# Reading an antibody interface on an Smr domain

An aspartate sits partway along a helix of the target, an Smr domain-containing protein from a Spirochaetota bacterium. Two more acidic residues lie about a turn away, and our starting antibody Fv reaches across all three.

Target sequence: MIKGNTDNSDEYIIIELSDTIDLHCFHPKDIKGILDEFLDNALTKRYKKVEIIHGKGKSVNKSIVHNYLKQDPRIINFFDKPGNWGTTVVILKNGE

Starting Fv: VH: EVQLVESGGGLVQPGGSLRLSCAASGFVFSFARIHWVRQAPGKGLEWVGWINVDEGETDYADSVKGRFTISADTSKNTAYLQMNSLRAEDTAVYYCARLTARKSYWGQGTLVTVSS VL: DIQMTQSPSSLSASVGDRVTITCRASQDIDFLLAWYQQKPGKAPKLLIYSADILESGVPSRFSGSGSGTDFTLTISSLQPEDFATYYCQQFLNPPRTFGQGTKVEIK

In silico complex, binder last:
């Protein structure tokens, strides 16, 4: 988190609040429940963007995550994080 | 199977204290947010407060703020509601619950009666 | 705090009737509203989440609509097991307040 209130600066640094969860250590059966709690918390805290680490190579967790996100009205969009980290970026509908 | 079981309700005098327990199973407790909701006899549901077990963050309704404290013990998969300075209007069935915008799991409730 | 106002507070209806219950939020809550059914002596049961999505196992005669501040729960053809009290709850901000409830009774 970077604050940016300024002492004579002509610009602010815009800080977008976000969070990250790492799911690759959890059983597939628990993923939906954990995601539901994580996304509920993110909306409560007014995050516009979150990241979900699910792992690249054994992508049962990725499939579960993406299927969940496709059906969740709290989500505007989601996409793979650039690079090769097994991470999905999620853009949230936060009511503002 | 998700289960939540409240205990610790009973009769207490005004000004007294009581601690309720919410034993949880069937889900990853350490990432859950546990809610307390109460219902006075013949009345509607009133949200009391919550704890985000992961972060320890709590929040409370104004009617109980400063008198009630919610805590959790991850080693026991249990949340607690510590109620102090109890008043007659705190008489209710107290539920613990796991509530999100998509899922709802409730305990059976435990009755707290605040009376002389 | 966001106040949730339900209307009516109670109603009497016959099996087969169409029943409509409204919930109004004191500020814009987008789609962040749930509907619950509660029978005497039991914990509430989730019916509708995100204003209009049926929870798994809930009969299709239940439906939700609305966004922003005005929301409606509809039971298209009332059945004997639907006589209960219904609550809305907003999910935008803590305290996550409930409406005062609507009791649906047998005429």
């Amino acid at each position: 988190m970077i604050k940016g209130n300024t002492d004579n600066s002509d610009e602010y640094i815009i800080i977008e609040l976000s969070d990250t969860i790492d799911l690759h250590c959890f059983h597939p059966k628990d993923i939906k429940g954990i995601l539901d709690e994580f996304l509920d918390n993110a909306l409560t805290k007014r995050y516009k963007k979150v990241e979900i680490i699910h792992g690249k190579g054994k992508s049962v967790n990725k499939s579960i995550v993406h299927n969940y996100l496709k059906q969740d009205p709290r989500i505007i969009n989601f996409f793979d994080k650039p690079g090769n980290w097994g991470t999905t970026v999620v853009i949230l509908k936060n009511g503002e | 199977e998700v289960q939540l079981v409240e205990s610790g309700g009973g009769l207490v005098q005004p000004g007294g204290s009581l601690r309720l327990s919410c034993a949880a199973s069937g889900f990853v407790f350490s990432f859950a947010r546990i809610h307390w909701v109460r219902q006075a006899p013949g009345k509607g549901l009133e949200w009391v407060g919550w704890i985000n077990v992961d972060e320890g963050e709590t929040d409370y309704a104004d009617s109980v703020k400063g008198r009630f404290t919610i805590s959790a013990d991850t080693s026991k998969n249990t949340a607690y509601l510590q109620m102090n300075s109890l008043r007659a209007e705190d008489t209710a069935v107290y539920y613990c619950a796991r509530l999100t915008a998509r899922k709802s799991y409730w305990g059976q409730g435990t009755l707290v009666t605040v009376s002389s | 705090d966001i106040q949730m106002t339900q209307s009516p507070s109670s109603l009497s209806a016959s099996v087969g009737d169409r029943v409509t219950i409204t919930c109004r939020a004191s500020q814009d809550i987008d789609f962040l509203l749930a509907w619950y059914q509660q029978k005497p002596g039991k914990a509430p049961k989730l019916l509708i989440y995100s204003a209009d999505i049926l929870e798994s196992g809930v009969p299709s005669r239940f439906s939700g609509s609305g966004s922003g501040t005005d929301f409606t729960l509809t039971i298209s053809s009332l059945q004997p097991e639907d006589f209960a009290t219904y609550y809305c709850q907003q999910f935008l901000n803590p305290p996550r307040t409930f409406g005062q409830g609507t009791k649906v009774e047998i005429k």

The structures and binding outcomes here all come from computation, and none has been measured. HC and LC mark the antibody's heavy and light chains, each numbered sequentially. Every mutant is built from, and compared with, the best design so far: the incumbent.

## Around the acidic helix

What happens with HC A32R/W50F/E57L and LC F31M? HC A32 grazes target E37, HC W50 rests on target T44, HC E57 pairs with target K45, and LC F31 covers target P73, R74 and K93.

Predicted affinity falls sharply, and the mutant has no reliable pose. Altering two aromatic contacts and a salt bridge may be too much, but no single replacement can be blamed.

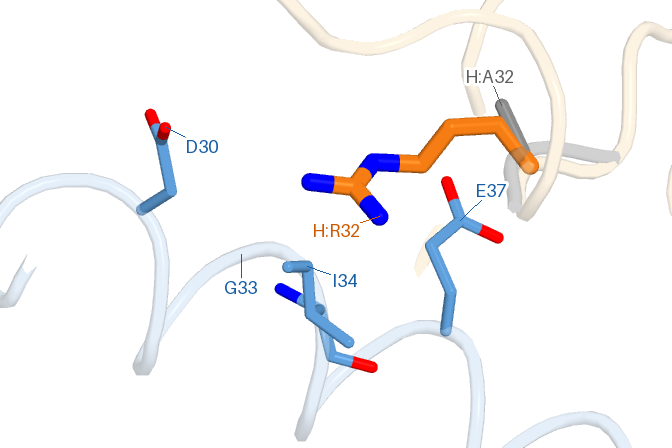
HC A32R is laid onto the incumbent's pose, with the old side chain gray, the new one orange, and target D30, G33, I34 and E37 blue. Each close-up shows one of several predicted models, with close polar atoms joined by dashes; the text goes by what most predictions agree on, which may be fewer bonds.

How about HC R33Q with LC F31L/R96Y? HC R33 hydrogen-bonds to target N41 and, through its backbone, E37. LC F31 lies on the target's P73 loop, while LC R96 forms a salt bridge with target D40, our opening aspartate, and a hydrogen bond with T44.

This is expected to be a much weaker binder. Its contacts are uncertain, though tyrosine's inability to balance the aspartate's charge is a plausible cause.

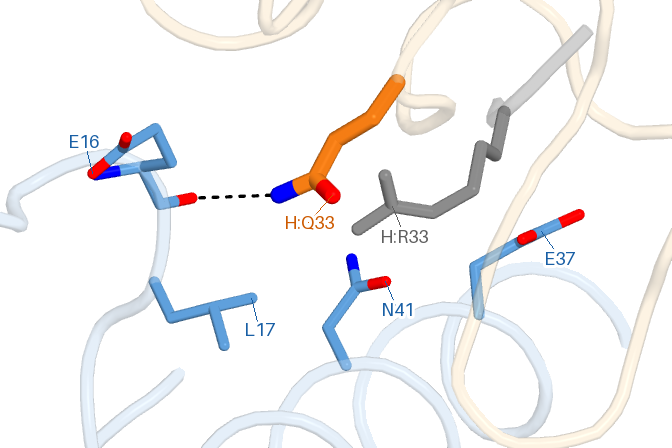
HC R33Q is shown with target E16, L17, E37 and N41.

Where does HC V28I with LC F31Q/F91Y/R96A land? HC V28 leans on target D30 and I34, and LC F31 on the P73 loop. LC F91 brushes target D40, the charge partner of LC R96.

It comes out far behind in the prediction, with no dependable placement. Two replacements are conservative, so suspicion falls on the lost LC F31 ring and LC R96 charge.

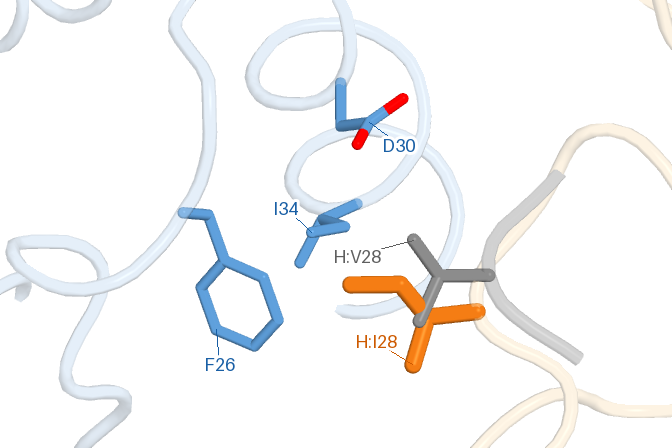
HC V28I is overlaid on the incumbent's pose beside target F26, D30 and I34.

## CDR-H1 and the hydrophobic patch

What does HC F31G/A32S do? HC F31 nestles against target F26 and I34, while HC A32 only skims target E37.

The modelled interaction gets much weaker, and no clear pose emerges. Glycine has no side chain to cover those hydrophobic residues, and it may also loosen the loop.

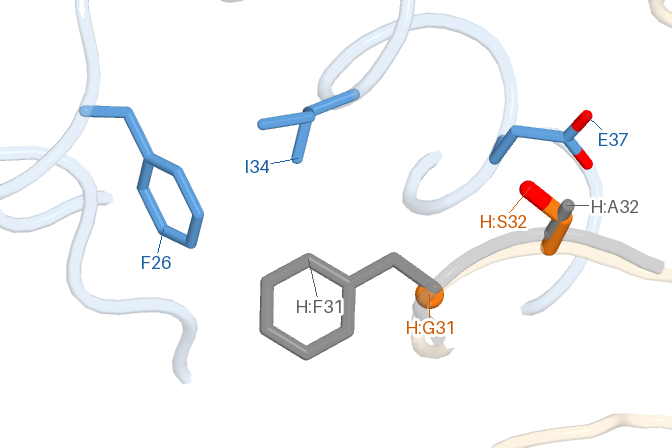
HC F31G/A32S is placed on the incumbent's pose near target F26, I34 and E37.

And HC F31A/R33S? This replaces the same ring, along with the arginine that hydrogen-bonds to target E37 and N41.

The pair is predicted to diminish binding greatly, leaving no trustworthy contacts to inspect. A methyl group probably cannot fill the ring's space, although neither mutant at HC 31 changes that position alone.

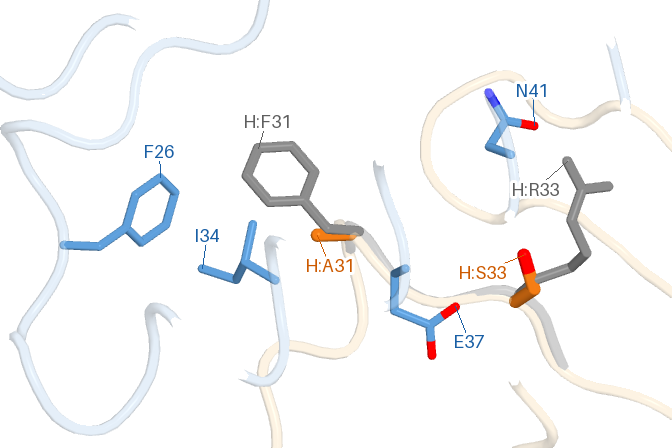
HC F31A/R33S is laid onto the incumbent's pose with target F26, I34, E37 and N41.

## Salt bridges from centre to rim

What would you expect from HC R98H with LC D30Q/R96N? Each original residue makes a salt bridge, to target E37, K93 and D40 respectively.

Predicted affinity falls steeply. The pose is unresolved, but trading two arginines for largely neutral side chains probably suits the acidic helix poorly.

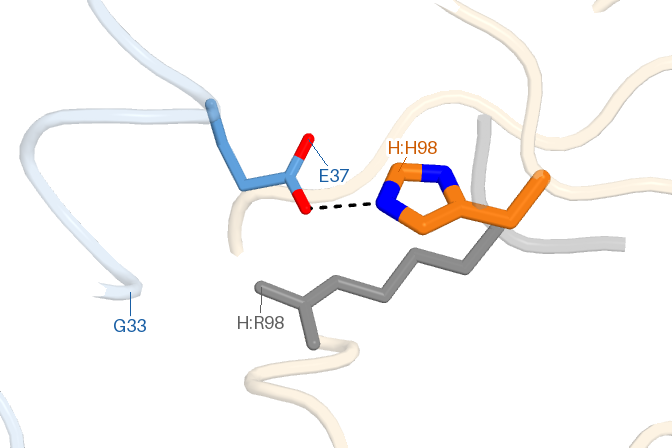
HC R98H appears beside target G33 and E37.

Now to the rim: what follows from HC E57L with LC D30Y? These two acids pair with target K45 and K93 respectively.

The mutant comes out behind in the prediction and cannot be placed reliably. Both charges are gone, yet the setback is milder than the earlier ones, suggesting that these outer bridges matter less.

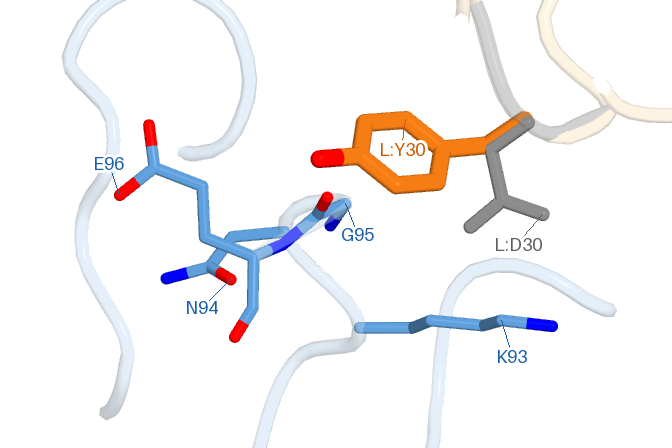
LC D30Y is overlaid on the incumbent's pose by target K93, N94, G95 and E96.

How does HC E57D with LC F31Y/S50P/N93S fare? HC E57 bridges to target K45. LC F31 covers target P73, LC S50 just reaches it, and LC N93 hydrogen-bonds to target R46.

A weaker binder is expected, again of uncertain geometry. The shortened side chains may miss their partners, or proline may distort CDR-L2.

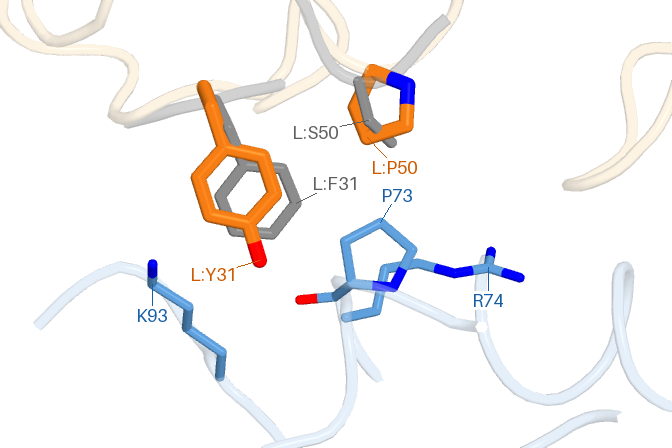
LC F31Y/S50P is set on the incumbent's pose with target P73, R74 and K93.

What of HC R33D/K103S with LC D30S? HC R33 bonds to target E37 and N41, HC K103 lightly meets target D36, and LC D30 pairs with target K93.

The modelled interaction gets far weaker. There is no firm pose to explain why, but a new aspartate facing target E37 and D40 would plausibly be repelled.

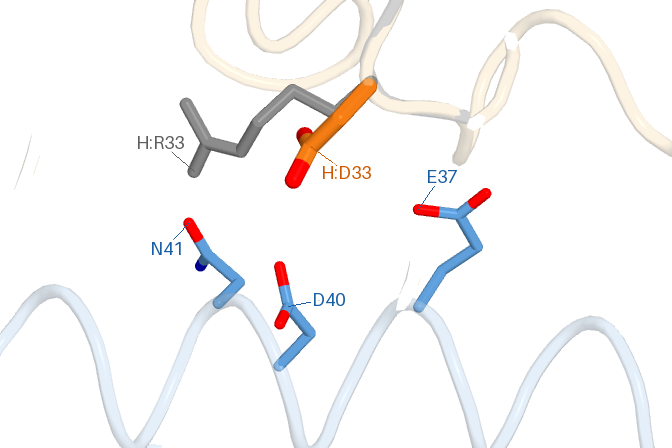
HC R33D is laid onto the incumbent's pose near target E37, D40 and N41.

## The CDR3 loops and their neighbours

Which way does HC E55D/L99G with LC N93S/P94H go? HC E55 pairs with target K45 but lies near the like-charged D19, and HC L99 grazes target D40. LC N93 bonds to target R46, while LC P94 has no steady partner.

It finishes far behind in the prediction, without a settled pose. Shorter polar side chains and a more flexible CDR-H3 could both contribute.

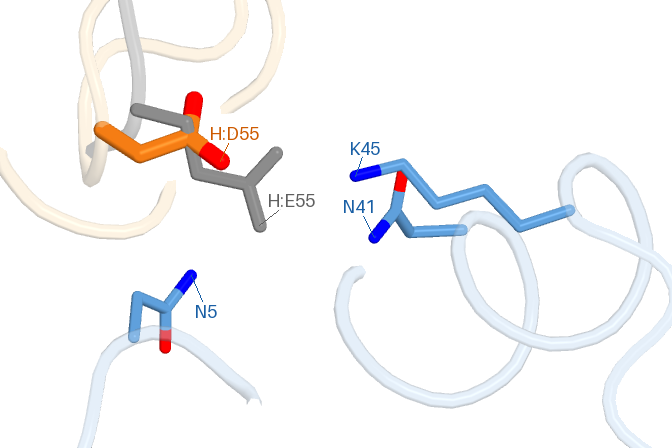
HC E55D is drawn with target N5, N41 and K45.

What if the replacements are just HC L99I and LC R96S? The leucine skims target D40, and the arginine holds both D40 and T44.

Predicted affinity falls a long way, and the contacts cannot be read with confidence. Since the other replacement is mild, this is our best evidence that LC R96 matters, though isoleucine could also disturb its loop.

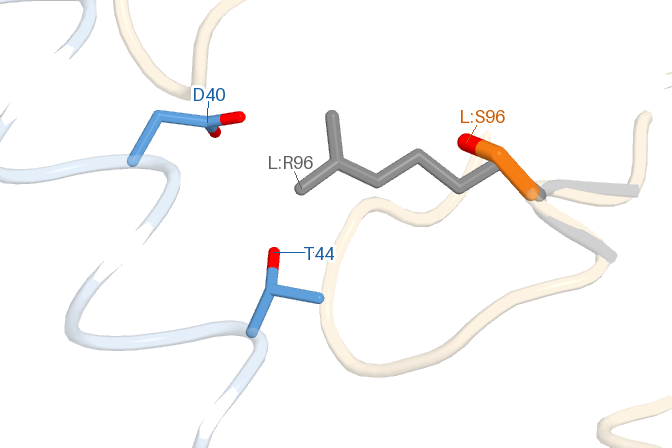
LC R96S is overlaid on the incumbent's pose beside target D40 and T44.

What comes of LC I53H/L92R? LC I53 rests against target P73, and LC L92 makes no lasting contact.

This pair is predicted to boost binding greatly, and the mutant becomes the incumbent. LC R92 hydrogen-bonds to target N94 and the backbone of L43, and lies along target R46 despite their like charges. LC H53 stays on target P73, joined by LC Y49. Meanwhile, LC D30 loses its bridge to target K93, and HC T100 its hydrogen bond to target D36. The arginine's long reach and several hydrogen-bond donors offer a likely explanation, but its effect is not separated from the histidine's.

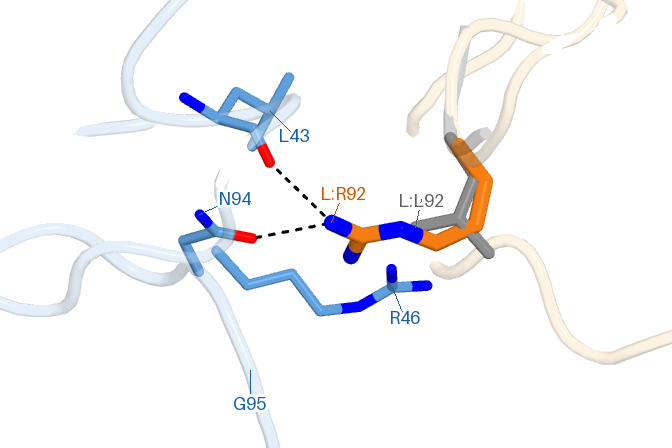
LC L92R is shown among target L43, R46, N94 and G95.

On that background, what does HC R33N/A101S with LC D30S bring? HC R33 still bonds to target E37 and N41, HC A101 brushes target D40 and R74, and LC D30 now lacks a steady partner.

Predicted affinity rises, so all three replacements carry forward. HC N33 keeps the arginine's hydrogen bonds and adds another to target E37. HC S101 bonds to target D40 through both backbone and side chain, and also to R74. LC S30 grazes target G95, and LC P94 settles on target T44. HC W50, N52 and E57 lose their respective contacts with target T44, N41 and K45.

Compact hydrogen bonds to the helix may outweigh those losses. Unlike aspartate, asparagine at HC 33 brings no repelling charge. Glutamine and serine are neutral too, but their mutants also lack LC R96 or HC F31, so they make poor comparisons.

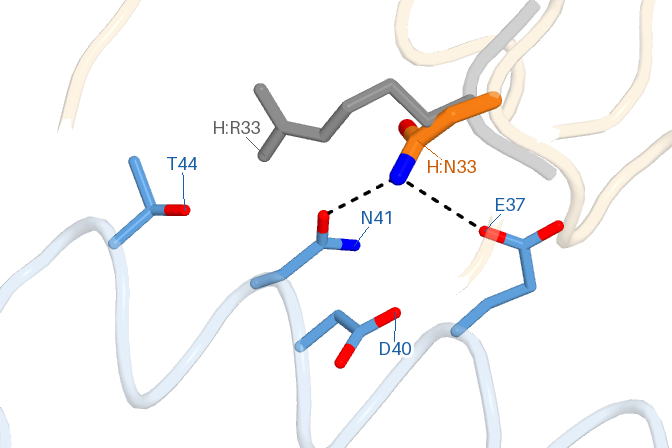
HC R33N appears with target E37, D40, N41 and T44.

How do HC R98H and LC F31W work together? HC R98 forms a salt bridge with target E37 and bonds to the backbone of G33. LC F31 covers target P73, R74 and K93.

The modelled interaction gets weaker, and the incumbent stays. HC H98 still touches and hydrogen-bonds to target E37, but the salt bridge and the G33 bond disappear, as does the bond from HC S101 to target R74. LC W31 additionally reaches target L43, HC F31 meets target M1, and HC D54 and E55 pair with target K3. These additions may not repay the loss of the arginine, although tryptophan could carry its own cost.

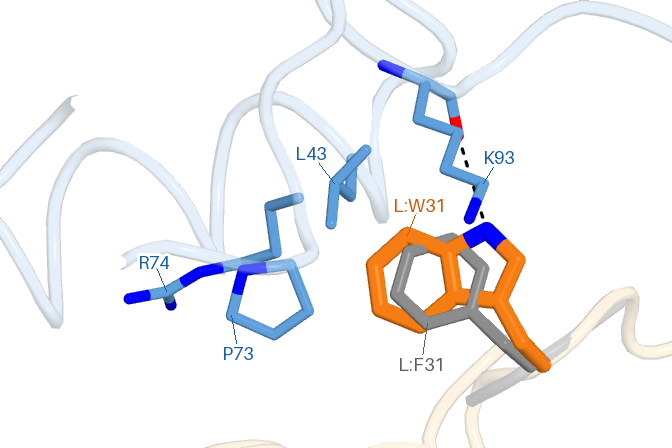
LC F31W is drawn beside target L43, P73, R74 and K93.

What would you predict for HC T58S/K103S/S104G with LC P94L? HC K103 makes only glancing contact with target D36, LC P94 rests on target T44, and the other two have no steady target partner.

This mutant is expected to be a stronger binder and takes over as the incumbent. HC S103 hydrogen-bonds to target D36, while the other new residues make no lasting contact. HC T100 regains its bond to target D36 and lies against D40, and HC R102 bonds to target Y68, though HC S101 lets go of target R74. Smaller residues may let CDR-H3 fit the helix more closely, but the credit cannot be divided. HC K103S also appears in the earlier mutant with HC R33D, where repulsion may mask any benefit.

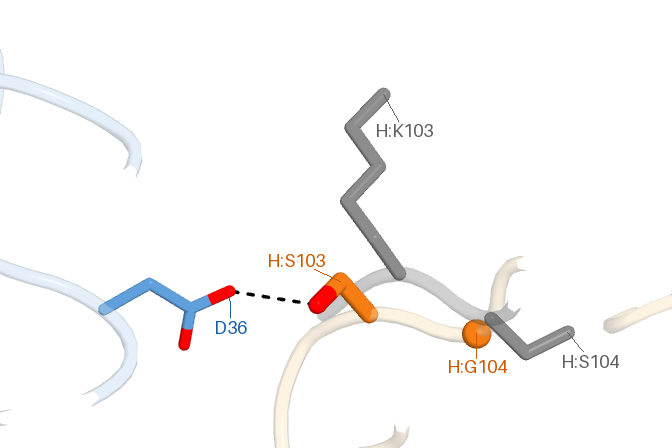
HC K103S/S104G is shown with target D36.

## The whole interface

That incumbent is the best design overall, far ahead of the start in the prediction. It carries HC R33N/T58S/A101S/K103S/S104G and LC D30S/I53H/L92R/P94L.

Final Fv: VH: EVQLVESGGGLVQPGGSLRLSCAASGFVFSFANIHWVRQAPGKGLEWVGWINVDEGESDYADSVKGRFTISADTSKNTAYLQMNSLRAEDTAVYYCARLTSRSGYWGQGTLVTVSS VL: DIQMTQSPSSLSASVGDRVTITCRASQDISFLLAWYQQKPGKAPKLLIYSADHLESGVPSRFSGSGSGTDFTLTISSLQPEDFATYYCQQFRNLPRTFGQGTKVEIK

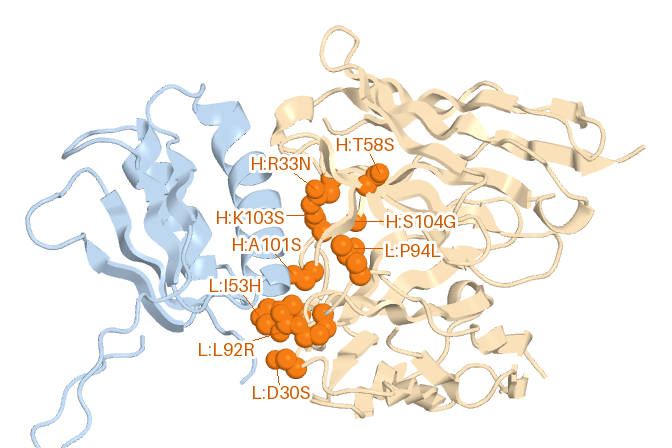
The final complex shows the target in pale blue and the antibody in pale orange, with side chains that differ from the start as orange spheres.

So what does this target want? Along its acidic helix, the predictions favor arginines at HC 98 and LC 96, facing target E37 and D40, with small neutral hydrogen-bonding side chains at HC 33, 100, 101 and 103. On the flanks, they favor an aromatic ring at HC 31 over target I21, F26 and I34, and another at LC 31 against target R74 and K93. The favored design also has arginine at LC 92 reaching the backbone of target L43, and histidine at LC 53 on target P73. HC R102 pairs with target D72, though no mutant tests it.

The rim bridges from HC E57 and LC D30 appear expendable when other contacts compensate. With the caution that every mutant combines replacements, the predictions argue against removing HC R98 or LC R96, shrinking HC F31, or placing an acid at HC 33.